User: What surface does this minibinder cover? The target is a histidine kinase domain-containing protein from Nitrosopumilus ureiphilus, possibly just one domain of it.

Target sequence: MVFIRTSELRMITCDLKEIIKSSINEVRFPSDIKLYSSLESCVLQCDVMKIRGIITNILQNAVQAIGLKGEINISLEEDTDYAIIKITDSGPGIPDENIEQIFEPMFTTKDEGTGLGLASCKQFLEMHNGSIAVNNNPTAFTIKLPKIRSESI

Starting binder: SLQQRLDRGPFDEDKLQRFVDGYARNIVRLEEKLAEFARRREAGEPSDPEFEAELEAEAQARYDLYRRYLPLLRVKLEEVKAEKAAAERQ

Modelled complex:
């Protein structure tokens, strides 16, 4: 048995801008929350359903954190090696007590059948050889995805 | 489940304390948010009452979950503190 495991991701060539636009369309924003977007086209390989789910989750968390009135900024830029998605919200932020722990499986309150937790988001991004990070003041999630797919082992 | 995750020890006392403190802060934030949703609903302020009711229901579900989980975290934290105190007396 030469291969004991394979990638669980369904990698296809996609334009990350279109995935982000799809996530924006899935999220319902209260009328007093303003969404601003600045999206460059960036073609790479990814699992579209996983990446869309991650972006949708972060946008929904932003709406929940803001509540009724505020702003969300989402940008897609690239550097030499990475596509970089940044999602910033005007909400009160993540409690300082939790900022270092929000990606740990213990922190999540999501059941397996009810949605995507941040720990799962981090796992899926790591399977893409990417990363996710968060900062406060303002709350900003930063996702990095490699533009050139590494050969699978 | 939370109990399965708590069973996966070992836990650092400082890490558990931060979980407890963060959950407690989230409960306070959710209480404030739920009070504002209720005030708006009673005053007839929502322009889309069904959508705002969905947001309120989601906030309520998260509040209920934190309220259920926080006591479990506190029990675990006290167990870890007691174990540490016993070890230090040795």
């Amino acid at each position: 048995m030469v291969f004991i495991r394979t990638s669980e991701l369904r990698m296809i060539t996609c334009d990350l801008k279109e995935i982000i636009k799809s996530s924006i369309n899935e999220v319902r924003f209260p009328s007093d929350i303003k969404l601003y977007s600045s999206l460059e086209s960036c073609v790479l390989q990814c699992d579209v359903m996983k990446i869309r789910g991650i972006i949708t989750n972060i946008l929904q968390n932003a709406v929940q954190a803001i509540g009724l009135k505020g702003e969300i900024n989402i940008s897609l830029e690239e550097d030499t090696d990475y596509a970089i998605i940044k999602i910033t919200d005007s909400g009160p932020g993540i409690p300082d007590e939790n900022i270092e722990q929000i990606f740990e499986p213990m922190f999540t309150t999501k059941d397996e059948g009810t949605g995507l937790g941040l720990a799962s988001c981090k796992q899926f991004l790591e399977m893409h050889n990417g990363s996710i990070a968060v900062n406060n003041n303002p709350t900003a999630f930063t996702i990095k995805l490699p533009k050139i797919r590494s050969e699978s082992i | 489940s939370l109990q399965q995750r708590l069973d996966r020890g070992p836990f650092d006392e400082d890490k558990l304390q931060r979980f407890v403190d963060g959950y407690a802060r989230n409960i306070v934030r959710l209480e404030e948010k739920l009070a504002e949703f209720a005030r708006r609903r009673e005053a007839g302020e929502p322009s889309d009452p069904e959508f705002e009711a969905e947001l309120e229901a989601e906030a309520q579900a998260r509040y209920d979950l934190y309220r259920r989980y926080l006591p479990l975290l506190r029990v675990k934290l006290e167990e870890v503190k007691a174990e540490k105190a016993a070890a230090e007396r040795q």

Model: The binder's three helices and their loops cover target residues R28 to P30, Q64 to L68, and much of G93 to T109. This surface mixes exposed backbone, nonpolar side chains such as M106 and F107, and the acids E97 and E104. All structures and outcomes here come from computational prediction, not measurement.

User: The first trial is R5Q, in the binder's first helix. What happens?

Model: Predicted affinity increases. R5 lies against target M106 and hydrogen bonds to the backbone of P105, M106 and T108. Q5 keeps only the packing and bond with M106, so the contacts don't readily explain the gain. This design becomes the baseline, the running best on which further mutations are made.

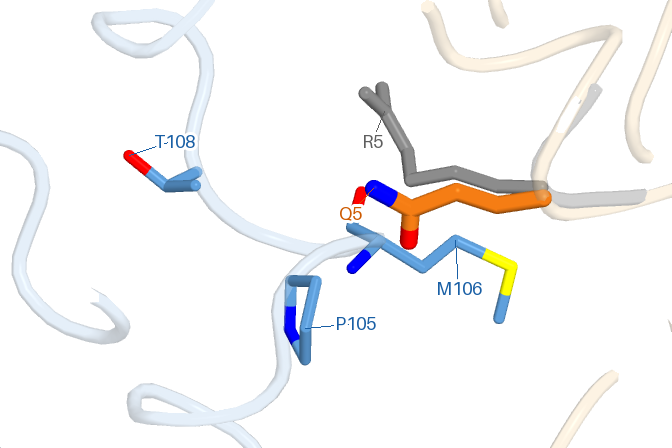
R5Q beside target P105, M106 and T108, with the old side chain gray, the new one orange and target residues blue. The close-ups each come from a single predicted structure, whose polar contacts are dashed; the text goes by what most predictions agree on, which may be fewer bonds.

User: What about F19Y and R25F, in the second helix?

Model: The pair ranks far worse. In the baseline, binder F19 nestles among target Q101, E104, M106 and F107, while R25 rests on target P95 and forms a salt bridge with E97. The variant cannot be placed reliably, so there are no new contacts to explain the drop. Neither mutation is kept.

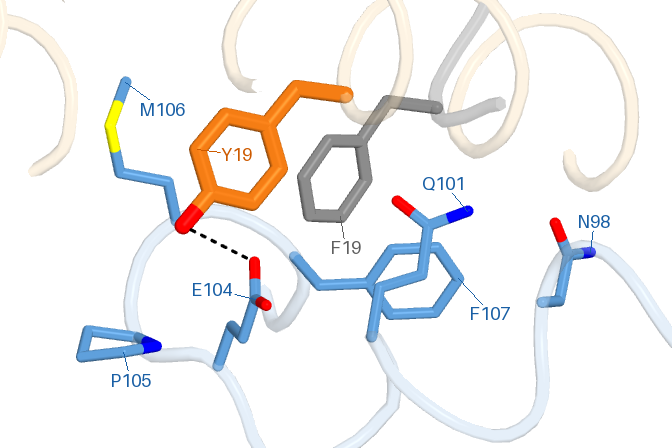
F19Y with target Q101, E104, M106 and F107.

User: And L2Y, R18K and A85G, one in each helix?

Model: They are strongly disfavored by the calculation, and the baseline stays. Binder L2 touches target M106, R18 lies against target E97 with a backbone hydrogen bond to N98, and A85 has no lasting contact. The variant's position is uncertain, and the three effects cannot be separated.

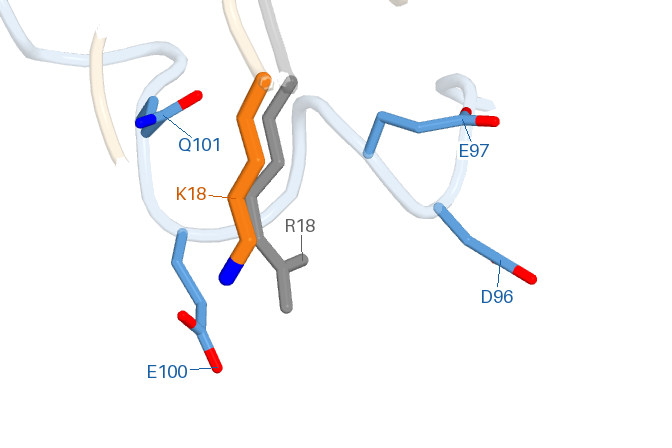
R18K near target D96, E97, E100 and Q101.

User: How do R18K, D21N and K33Q fare, all in the second helix?

Model: This design is expected to be a stronger binder, and all three carry forward. K18 preserves the arginine's contacts. N21 only grazes target E97, which D21 packed against. Q33 keeps the hydrogen bond to the target backbone at Q64, but not at A65. Elsewhere, binder E54 gains a salt bridge with target R28 and binder Y69 meets target T109, while binder R29 and R40 lose their packing on P95 and L68. Removing a negative charge beside E97 may help, though no mutation is isolated.

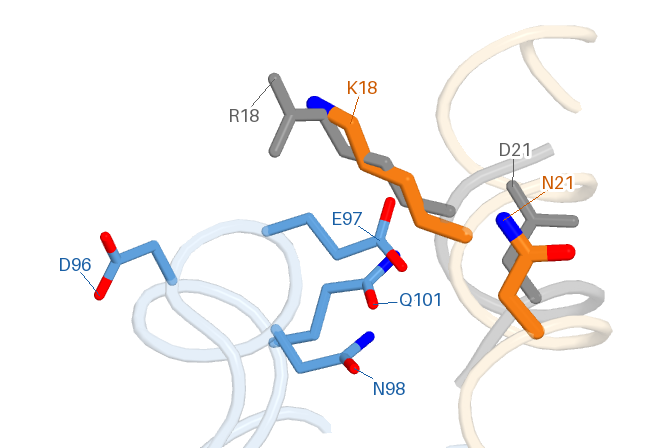
R18K and D21N beside target D96, E97, N98 and Q101.

User: What comes of Q5M, K15Y, K18Y and F19L?

Model: Predicted affinity decreases sharply, so they are discarded. Binder Q5, K18 and F19 all meet the target between E97 and F107, as does K15, with a backbone hydrogen bond to Q101 and a salt bridge to E104. No dependable arrangement emerges for the variant. Losing two positive charges near target acids, along with the ring at 19, is a plausible cause.

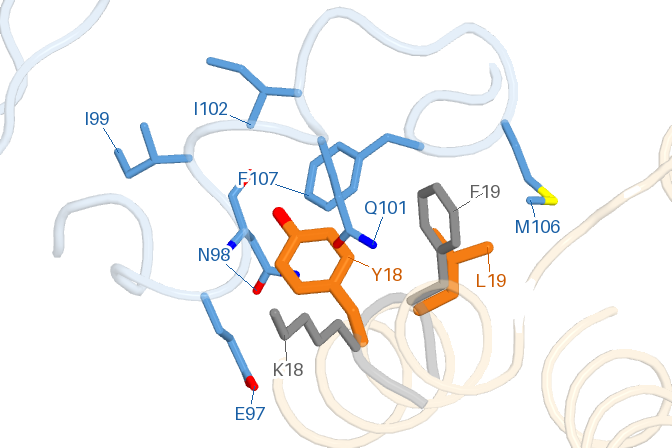
F19L and K18Y laid onto the earlier design's pose, near target E97, N98, Q101, M106 and F107.

User: What does a trial of K18E and Y23L show?

Model: The combination is predicted to be very harmful and is dropped. Binder E18 retains the backbone bond to target N98 but leaves E97, perhaps through charge repulsion. Binder Y23 hydrogen bonds to the backbone of target M106 and leans on F107, whereas L23 merely brushes N98. Binder N26 and R29 pick up target P95, but F19 loses target Q101. Either mutation could be responsible.

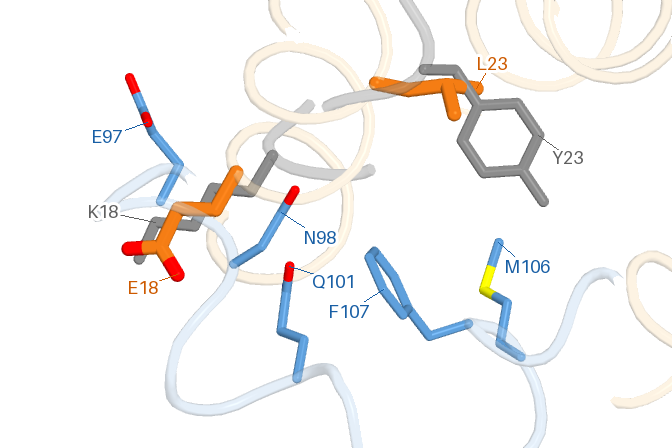
K18E and Y23L with target E97, N98, M106 and F107.

User: Suppose the second helix takes K15A, F19D and G22A.

Model: That ranks far worse, with no trustworthy placement, and the baseline holds. Alanine cannot reproduce binder K15's salt bridge to target E104, and D19 would put an acid near both E104 and the nonpolar M106 and F107. Binder G22 skims target N98, so an added methyl might crowd it. Any of these could contribute.

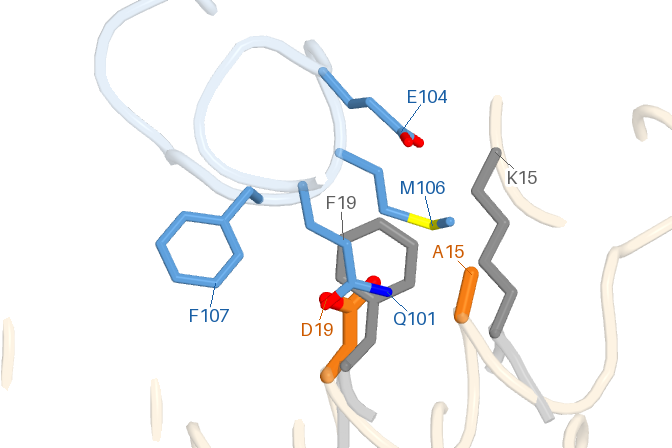
F19D and K15A laid onto the earlier design's pose, beside target Q101, E104, M106 and F107.

User: What do F19Y and R25F do on the current baseline?

Model: This time they are favored by the calculation, and both are kept. Binder Y19 still packs against target Q101, M106 and F107, and now hydrogen bonds to E104, as its hydroxyl allows. Binder F25 stays on target P95, a suitable surface for an aromatic ring, but gives up the arginine's salt bridge to E97 and hydrogen bond to N98. The same pair ranks far worse without R18K, D21N and K33Q, so its effect depends on the surrounding sequence.

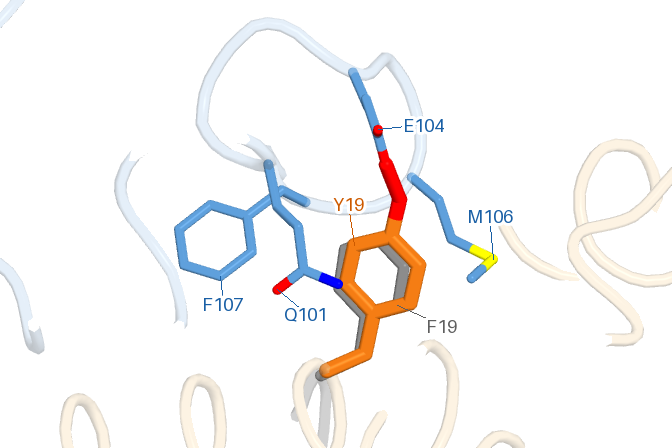
F19Y among target Q101, E104, M106 and F107.

User: And Y19S with F25H, at those same positions?

Model: The result is expected to be a much weaker binder and is set aside. It sits differently on the target: S19 only skims target M106, F107 and T108, without the bond to E104, and H25 meets target K110 instead of P95. Serine may be too small to replace the tyrosine, although F25H could share the blame.

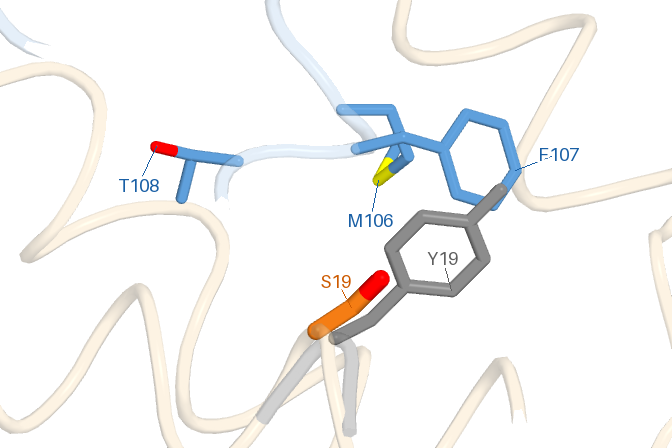
Y19S with target M106, F107 and T108, the old binder laid onto the new pose.

User: What about Q33R alone?

Model: It is predicted to be very harmful, so Q33 stays. In this baseline, the glutamine hydrogen bonds to the backbone of target Q64 and A65, while the arginine variant finds no convincing position. The starting lysine makes those bonds too, so arginine's bulk or geometry seems a likelier problem than charge alone.

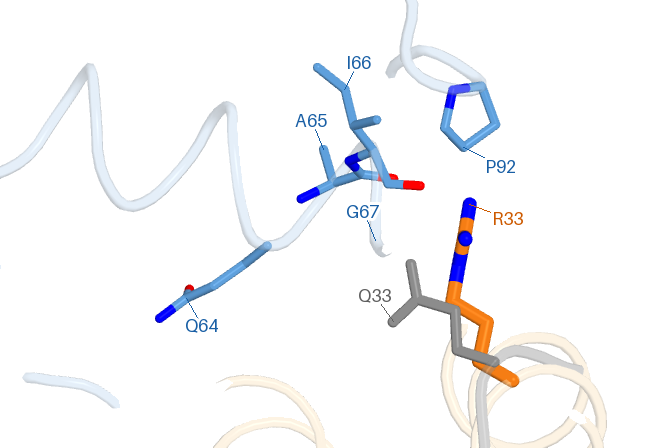
Q33R laid onto the earlier design's pose, near target Q64, A65, G67 and P92.

User: How does K18M with F51P turn out?

Model: The calculation strongly disfavors it, leaving the baseline unchanged. Binder K18 contacts target E97 and N98, and F51, early in the third helix, covers target R28, F29 and P30. The new contacts are too uncertain to read. Methionine removes a charge near E97, while proline removes an aromatic surface and may distort the helix.

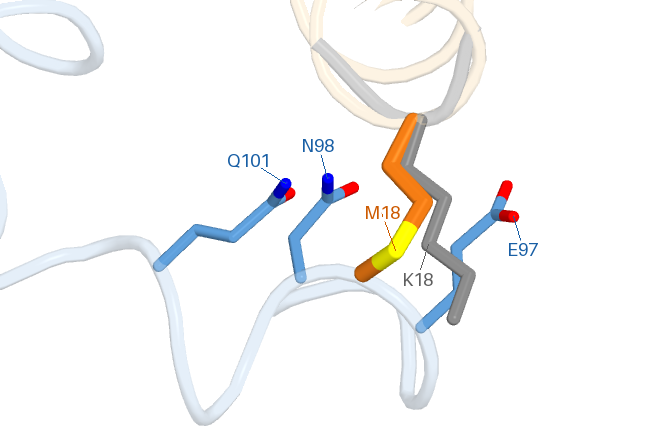
K18M laid onto the earlier design's pose, beside target E97, N98 and Q101.

User: Consider R29F, Q33A, F51N and R68K.

Model: Together they rank far worse, and none is retained. Binder position 29 shifts from target P92 to Q64, and A33 loses the glutamine's bonds to the target backbone. N51 trades broad packing for a hydrogen bond to the backbone of target F29, and K68 loses a faint contact with target E112. Despite new contacts by binder Y19, Y23 and S47, K18 leaves target E97 and D48 loses its salt bridge to target R28. The losses at 33 and 51 may matter, but neither is isolated.

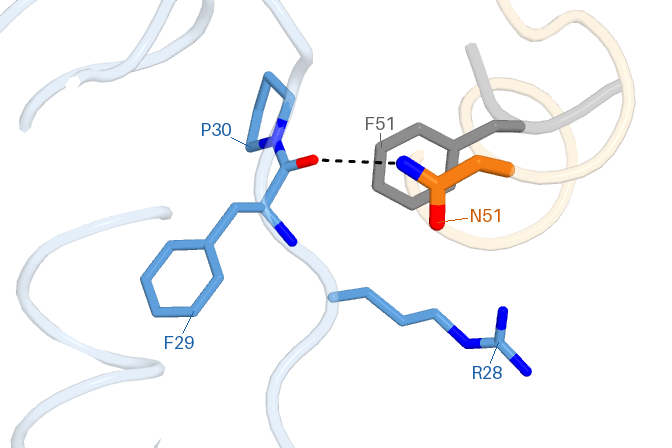
F51N against target R28, F29 and P30.

User: What follows from L2A and D48S?

Model: They are predicted to be harmless, ranking about the same, and the baseline stays. Binder A2 gives up target M106 and only brushes E112. S48, in the loop before the third helix, loses the salt bridge to target R28. Both old contacts therefore appear dispensable here.

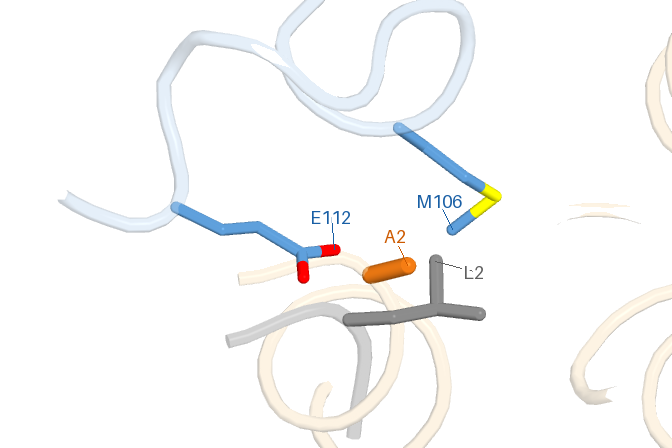
L2A with target M106 and E112.

User: And V28E, R29K, R40H and Y69R?

Model: Predicted affinity increases, and all four join the baseline. In the binder's second helix, position 28 still has no steady contact, K29 stays on target P92, and H40 settles against target L68, which R40 hardly reached. In the third, R69 hydrogen bonds to the backbone of target T108, replacing the tyrosine's bond to E112. Binder Q33 and F37 also gain packing on target G67, and S47 bonds to target S31. A closer fit around these loops may explain the gain, but credit belongs to the set.

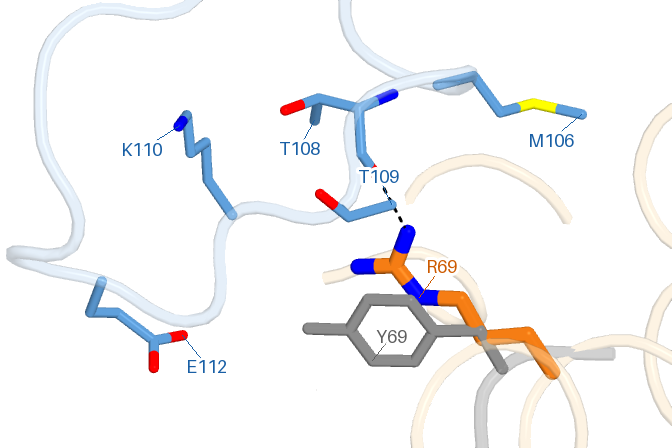
Y69R near target T108, T109, K110 and E112.

User: What about Y23F, E36D and S47A?

Model: Predicted affinity is essentially unchanged, so they are not adopted. Binder F23 lacks the hydrogen bond to the backbone of target M106 but rests on F107. D36 draws back from target L68, and A47 loses the bond to target S31. Binder E58 gains packing and a hydrogen bond with target Q64, which may compensate.

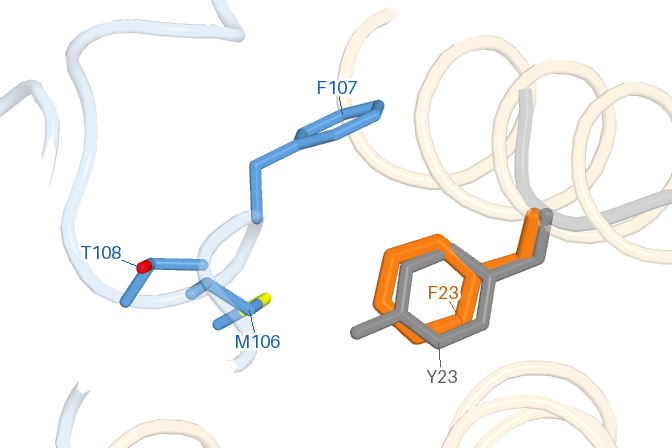
Y23F beside target M106, F107 and T108.

User: Which design ranks best overall?

Model: The one carrying R5Q, R18K, F19Y, D21N, R25F, V28E, R29K, K33Q, R40H and Y69R. It ranks far better than the start, and its interface is predicted with confidence.

Final binder: SLQQQLDRGPFDEDKLQKYVNGYAFNIEKLEEQLAEFARHREAGEPSDPEFEAELEAEAQARYDLYRRRLPLLRVKLEEVKAEKAAAERQ

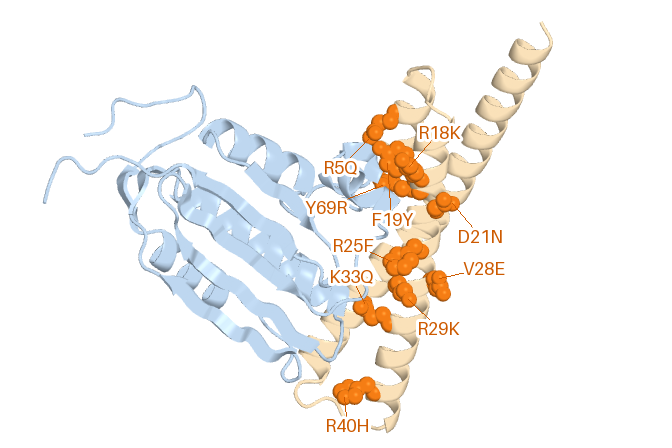
The final complex, with the target pale blue, the binder pale orange and side chains that differ from the start as orange spheres.

User: So what does this target want from a binder?

Model: The predictions favor aromatic rings at binder positions 19 and 23, facing target M106 and F107. Tyrosine at 19 also bonds to target E104, while the hydroxyl at 23 appears optional. Near the target's acids, they favor lysines at binder 15 and 18 and a neutral amide at 21. Phenylalanines at 25 and 51 cover target P95 and P30. Glutamine at 33 and arginine at 69 bond to the target backbone, glutamine at 5 lies on target M106, and binder F37 and H40 cover target L68.

The clearest thing to avoid is arginine at 33. The predictions also disfavor combinations that remove the aromatic ring at 19, 23 or 51, or the positive charge at 18. Most of these preferences come from grouped mutations, and a pair disfavored in one sequence can be favored in another.